Nanobody variants against a MarR-type protein

The nanobody covered a mostly helical surface of an HTH MarR-type domain-containing protein from Bacillales. Its footprint took in the end of a helix near the N-terminus and a long helical stretch toward the C-terminus, where hydrophobic side chains lay among polar ones. All structures and effects on binding described here were computed, not measured.

Target sequence: MRRAAASENLNPTEFSILEVLFLNGKQTIHQVGESILVSSGSMTYTIDKLENRGLIYRSACPDDRRAIHLDLTELGKKQMEKIMPKHQALTSYVLGSLKNDEAERLVEMLNRVKNRAEN

Starting nanobody, numbered sequentially rather than by an antibody scheme: EVQLVESGGGLVQPGRSLTLSCAASGFTFSDATMTWYRQAPGKQRELVAFIGAEQTFYADSVKGRFTISRDNAKNSIYLQMNSLRPEDTALYYCAARLRNLFLPMLSVDYWGQGTQVTVSS

Here is the predicted structure of the unmutated complex.
């Protein structure tokens, strides 16, 4: 992860925001923050940096004036198109030896950690 | 239990077409990034194409010839392979990557058994 993100000058939090938007499309800031479990202050700072770099933009949510959508710019999308195959290839190489049952057990353990962190 | 079952492989002549299918179960399919990989004997596994919720990606070697698609209602992805060449000969794997819940650096992959595609005269 860091090696692919470093080649595009992105820290892990920046990469995580871009990844969520790339794979899932336009999301509210709240939805992205829930997906990556960072503080609201850290989110705002990181979003500002990515927006200043021209990689994402904010827009108003038509259904809720208090909600703000995040989405990739055209530049952001093109950069993620370069990063994502490298990221998937590297992590597939590193983690690809897990059998599916081992992977299921890892997901179960991570879910237990997540549930405690949210409570 | 997570299962990924590829089908549609076979022996075809150069220039012909083939459609691969991958049926998935045991996880929330719509949350997964689905990927086709291939591995020829003696070579490293290489990424062929992936599809997220709306985004697709293709390796340069297959761009314009291969099309990935997904059908969330059938928990399936497809790889339409046109203008097949001998260098496309490989074992083709379906893989699912579930974005980690809160540790995105720890993505988890699930793999199918693979389906053989052989392009030969």
């Amino acid at each position: 992860m860091r090696r692919a993100a470093a080649s595009e000058n992105l820290n892990p939090t920046e990469f995580s925001i871009l990844e969520v938007l790339f794979l899932n499309g336009k999301q509210t800031i709240h939805q992205v923050g829930e997906s990556i479990l960072v503080s609201s202050g850290s989110m705002t700072y990181t979003i500002d940096k990515l927006e200043n770099r021209g990689l994402i933009y904010r827009s108003a949510c038509p259904d809720d004036r208090r909600a703000i959508h995040l989405d990739l710019t055209e530049l952001g999308k093109k950069q993620m198109e370069k990063i994502m195959p490298k990221h998937q290839a590297l992590t597939s190489y590193v983690l690809g030896s897990l059998k599916n049952d081992e992977a299921e057990r890892l997901v179960e353990m991570l879910n237990r950690v997540k549930n405690r962190a949210e409570n | 239990e997570v299962q990924l079952v590829e089908s549609g492989g076979g022996l075809v002549q150069p220039g012909r077409s083939l459609t691969l299918s991958c049926a998935a179960s045991g996880f929330t399919f719509s949350d997964a990034t689905m990927t086709w990989y291939r591995q020829a004997p003696g070579k490293q596994r290489e990424l062929v194409a992936f599809i997220g919720a709306e985004q697709t990606f293709y390796a340069d070697s297959v761009k314009g010839r291969f099309t990935i698609s997904r059908d969330n209602a059938k928990n399936s992805i497809y790889l339409q392979m046109n203008s097949l060449r001998p260098e496309d000969t490989a074992l083709y794997y379906c893989a699912a990557r579930l974005r980690n819940l809160f540790l995105p650096m720890l993505s988890v992959d699930y793999w199918g058994q693979g389906t053989q595609v052989t392009v030969s005269s």

At the outset, CDR2 sat by target F22 and L23, the framework lay against target Q88 and S92, and CDR3 reached along the helix running from target A103 to K114.

The first mutant carried E54V in CDR2, where the glutamate only grazed target L23. It gave a predicted gain and became the running best. The valine rested against target N24 and made a main-chain hydrogen bond with L23, while binder R99 gained a salt bridge to target E19. A compact, uncharged side chain probably let the loop settle closer to this helix end.

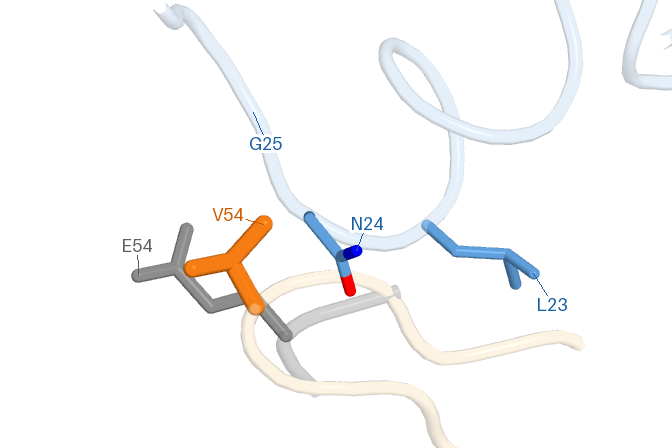
E54V beside target L23, N24 and G25, with the old side chain gray, the new one orange and target residues blue. Throughout, dashed lines are the polar contacts of just the one model drawn; the text counts only contacts that most of the models share.

D109Y replaced a CDR3 aspartate in marginal contact with target T91, S92 and A103. This mutant outperformed the running best in silico and was kept. The tyrosine hydrogen-bonded to target T91 and spread over S92, L95 and G96. That packing apparently outweighed the loss of binder R97's hydrogen bonds to target Q88 and T91.

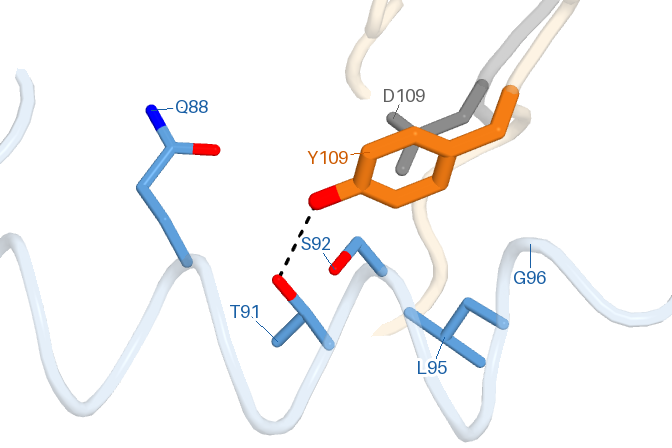
D109Y with target Q88, T91, S92, L95 and G96.

In CDR2, Q55R changed a glutamine lying against target F22. The substitution was predicted to be advantageous and was carried forward. Arginine kept that contact and added a hydrogen bond to the F22 backbone. Its reach to the main chain seemingly paid for bringing a positive charge near target K77.

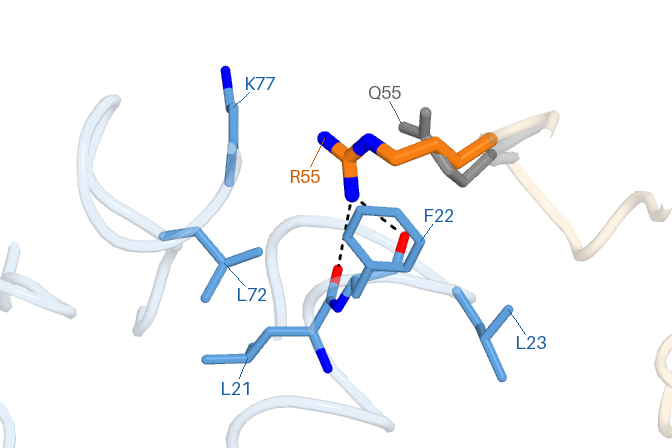
Q55R with target L21, F22, L23, L72 and K77.

The next mutant combined T33D in CDR1 with P104G and Y109D in CDR3. The threonine had brushed target L23 and Q88, the proline had leaned on target I36, and the tyrosine had covered the patch around target T91 and L95. The predicted gain was large, and this became the running best. The nanobody shifted: its Y37 now bonded to the backbone of target Q88, and its R45 gained a main-chain hydrogen bond with target Y93. The new residues themselves touched little, with D33 lacking a steady partner, G104 skimming target S35 and D109 resting on target L95. Glycine may have freed the loop to allow a better seating, but no one substitution could be credited.

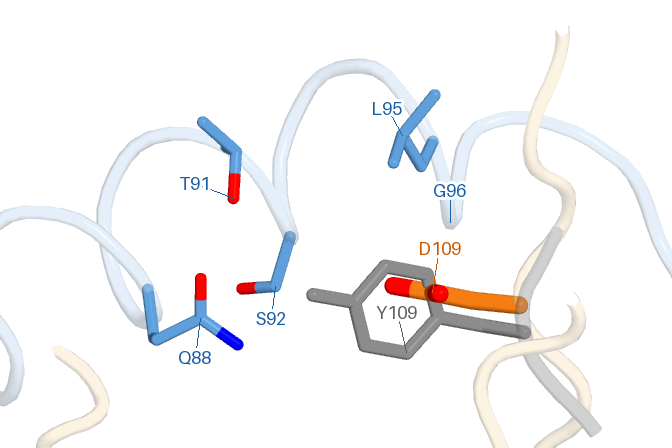
Y109D with target Q88, T91, S92, L95 and G96.

G26N in CDR1 came with L106I and D109Y in CDR3. The glycine had been at the edge of target E104, the leucine against target L110 and the aspartate against target L95. A large predicted loss left the running best unchanged. N26 had no stable contact, I106 kept its predecessor's, and Y109 covered its earlier patch, but binder R45 lost its hydrogen bonds with target S92 and Y93. Tyrosine perhaps suited only the earlier pose, although the other two substitutions could share the blame.

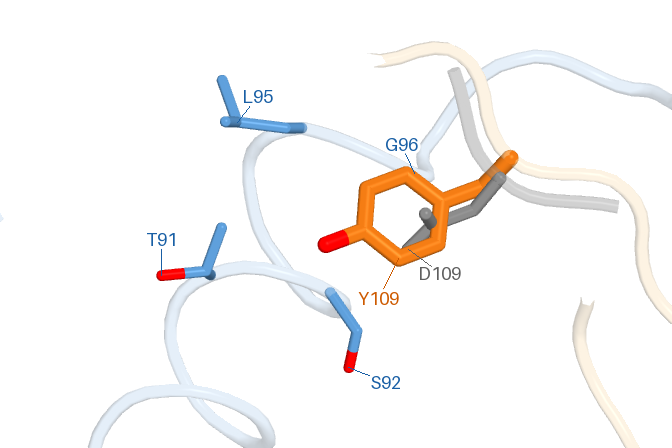
D109Y with target T91, S92, L95 and G96.

Another mutant joined F50Y and V54Q in CDR2 to L101E in CDR3. On the target, the phenylalanine had contacted L23, the valine N24 and G25, and the leucine, faintly, V107 and K114. It was expected to be a much weaker binder and was dropped. Y50 stayed on target L23 and E101 formed a salt bridge with target K114, but Q54 no longer met target G25 and binder R55 lost a bond to the backbone of target L21. Disturbing CDR2 may have cost more than the new charge pair returned.

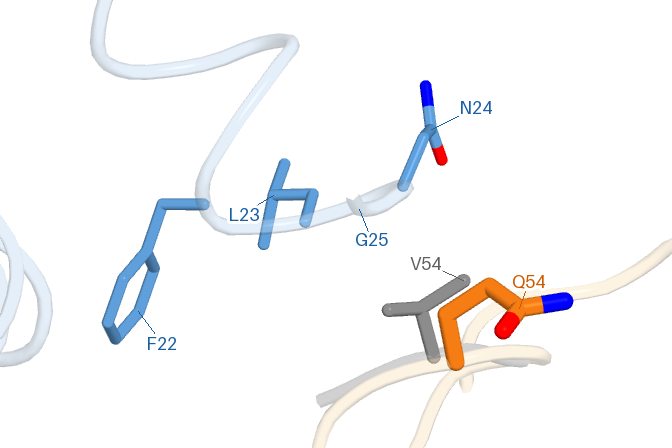
V54Q with target F22, L23, N24 and G25.

D109S altered only the aspartate resting on target L95. It underperformed badly in silico and was set aside. Serine hardly reached target N100 and A103, and binder R45 lost its hydrogen bond to target S92. A small polar group was apparently no substitute for the carboxylate.

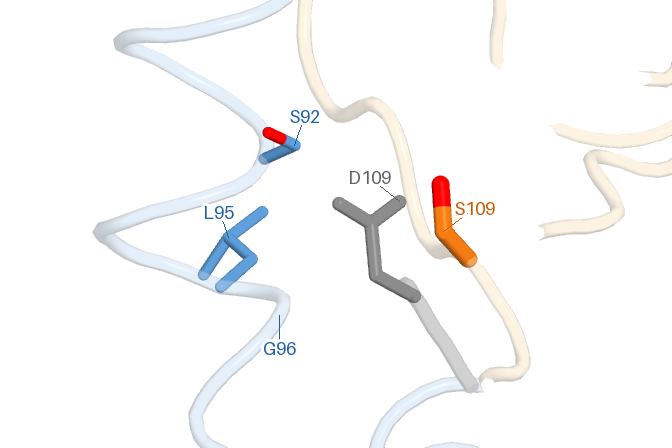
D109S with target S92, L95 and G96.

D109M put a flexible hydrophobic chain in place of the same aspartate beside target L95. The result was a large predicted loss, so aspartate stayed. Methionine contacted both S92 and L95 of the target, yet binder R45 lost hydrogen bonds and binder Y37 left target A89. Extra local packing seemed unable to make up for a loosened framework.

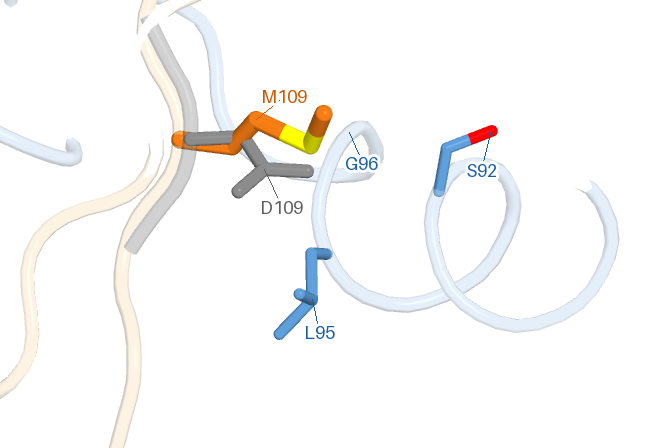
D109M with target S92, L95 and G96.

Y58W enlarged a CDR2 tyrosine that only skirted target P85. It was predicted to be tolerated, with essentially no change, and was not adopted. Tryptophan was just as peripheral, which probably explained the indifference.

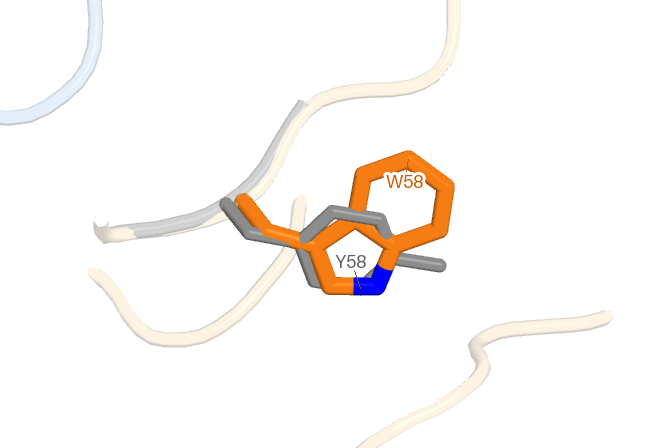
Y58W, with no target residue close enough to be drawn.

A59L in CDR2 was combined with D109I and Y110Q in CDR3. The alanine had scarcely met target P85, the aspartate had touched target L95, and the tyrosine had lain across target N100, A103 and E104. The combination was predicted to be severely damaging and was discarded. L59 found no steady partner, I109 sat on target S92, and Q110 held only target N100, bonding to its backbone. The pose moved and binder Y37 and R45 lost hydrogen bonds, a plausible cause that could not be pinned on one substitution.

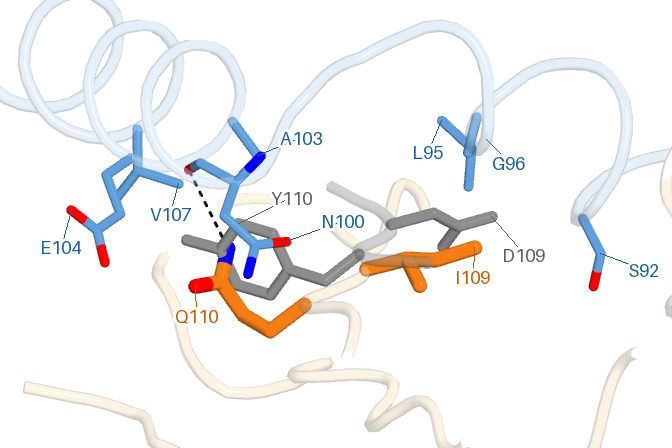
D109I and Y110Q with target S92, L95, G96, N100, A103, E104 and V107.

D109L exchanged the aspartate on target L95 for a nonpolar residue of similar shape. This mutant was expected to bind far more weakly and was not kept. Leucine lay on target S92 instead, the nanobody shifted, and its R45 lost the bonds with target S92 and Y93. Shape alone did not appear to be what aspartate supplied.

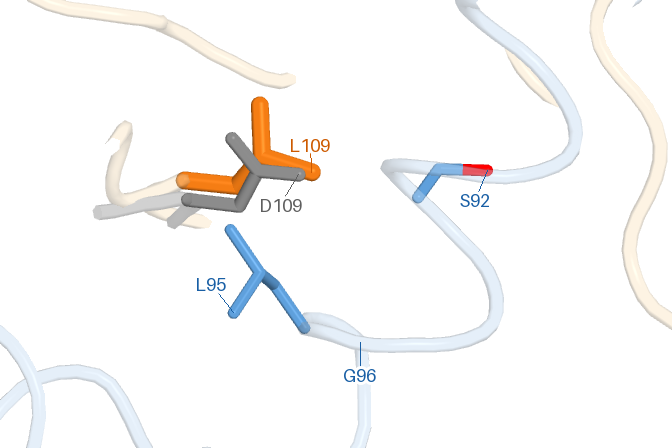
D109L with target S92, L95 and G96.

D109G removed the side chain that touched target L95 altogether. The predicted loss was large, and the running best stood. Glycine made only glancing contact with target A103, and binder R97 lost its bond to target Q88. With smaller and larger replacements both faring poorly, aspartate may have organized CDR3 for this particular pose, though its one modest target contact did not reveal how.

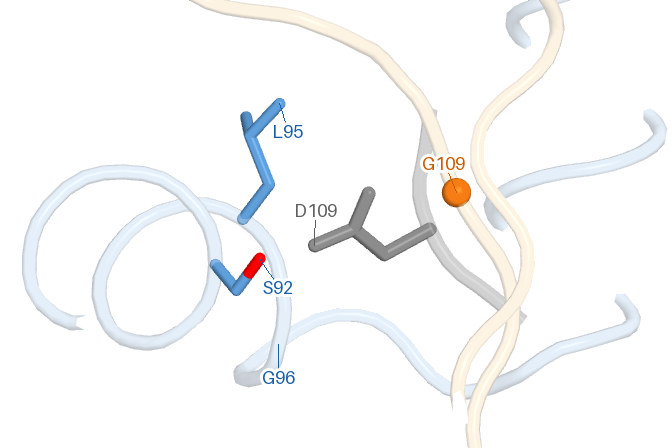
D109G with target S92, L95 and G96.

Y110W widened the CDR3 ring lying over target N100, A103 and E104. It underperformed the running best in silico, and tyrosine was retained. Tryptophan kept those contacts, reached target V107 and bonded to the N100 backbone, but binder R45 lost its hydrogen bonds with target S92 and Y93. Accommodating the bigger ring may have strained the framework's fit.

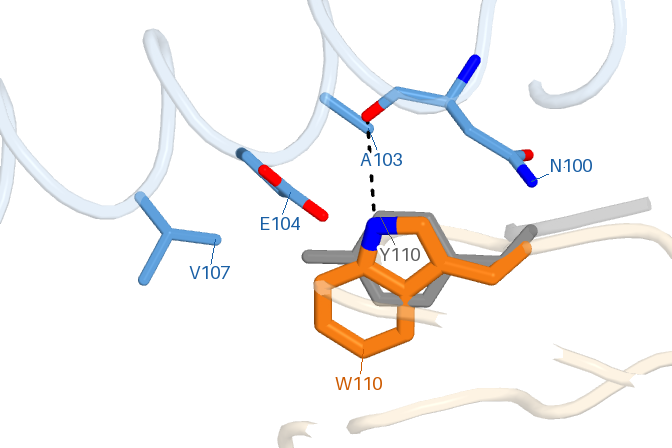
Y110W with target N100, A103, E104 and V107.

R99I replaced a CDR3 arginine that lay along target L23 and hydrogen-bonded to N24. Predicted to be very damaging, it went no further. Isoleucine made no lasting target contact, the pose changed, and binder Y37 and R45 lost hydrogen bonds. The short branched chain presumably lacked both the reach and the polar tip needed here.

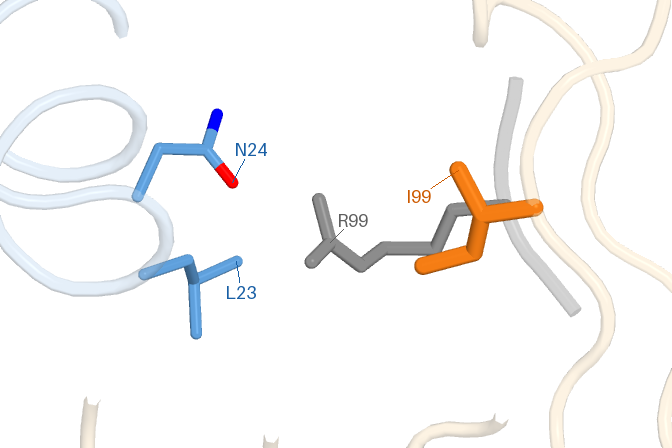
R99I with target L23 and N24.

F57M changed the CDR2 phenylalanine nestled among target F22, M84, P85 and Q88. The mutant was expected to be a weaker binder and was passed over. Methionine kept all of those neighbors except Q88, suggesting that a broad, rigid ring filled the space better.

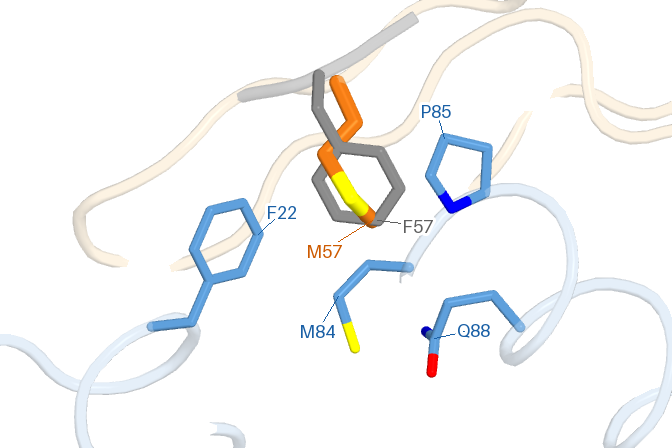
F57M with target F22, M84, P85 and Q88.

L101Y altered the CDR3 leucine at the fringe of target V107 and K114. It brought a predicted loss and was not carried forward. Tyrosine settled against target V107, while binder R45 lost its main-chain bond with target Y93. The local contacts did not explain the outcome.

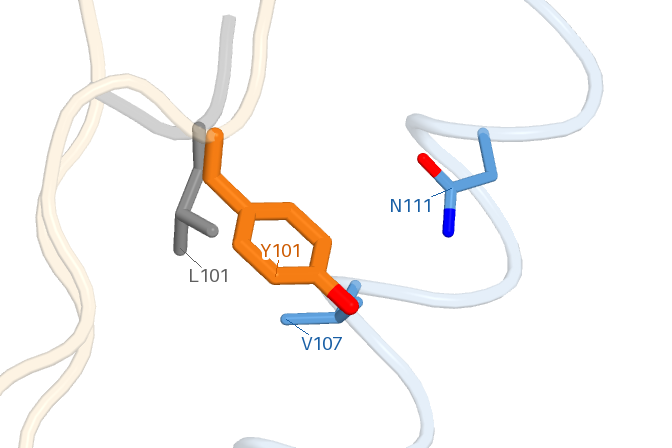
L101Y with target V107 and N111.

The best design overall was the fourth mutant, which differed from the start by T33D, E54V, Q55R and P104G. It was expected to be a much stronger binder than the starting nanobody, and its interface was modelled with confidence.

Its sequence: EVQLVESGGGLVQPGRSLTLSCAASGFTFSDADMTWYRQAPGKQRELVAFIGAVRTFYADSVKGRFTISRDNAKNSIYLQMNSLRPEDTALYYCAARLRNLFLGMLSVDYWGQGTQVTVSS

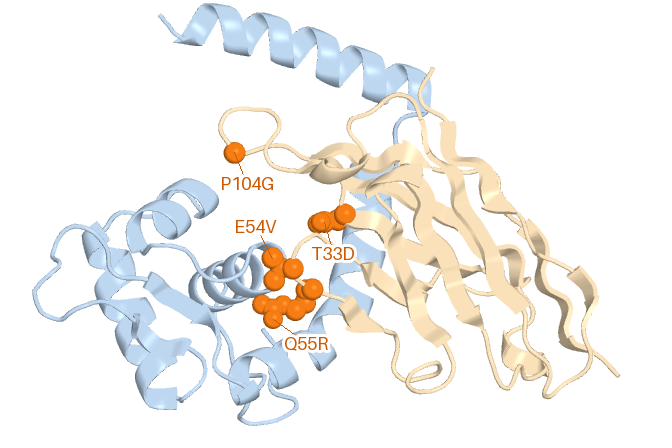
The whole final complex, with the target pale blue, the binder pale orange and side chains that differ from the start as orange spheres.

The predictions favored a binder with its framework seated on the target helix from Q88 to G96, held by the hydrogen bonds of binder Y37, R45 and R97 and the ring of W111. Around target F22 to G25, they preferred a compact nonpolar residue at binder position 54, long hydrogen-bonding arginines at 55 and 99, and an aromatic ring at 57. In CDR3 they favored hydrophobic residues at 102, 106 and 108 along the target's C-terminal helix, tyrosine at 110 and, once D33 and G104 were present, aspartate at 109. Position 58 tolerated a larger ring. The changes to avoid were replacing that aspartate in this pose, trading R99 for a short hydrophobic residue, and adding bulk at 101 or 110, where new local contacts came with lost framework hydrogen bonds.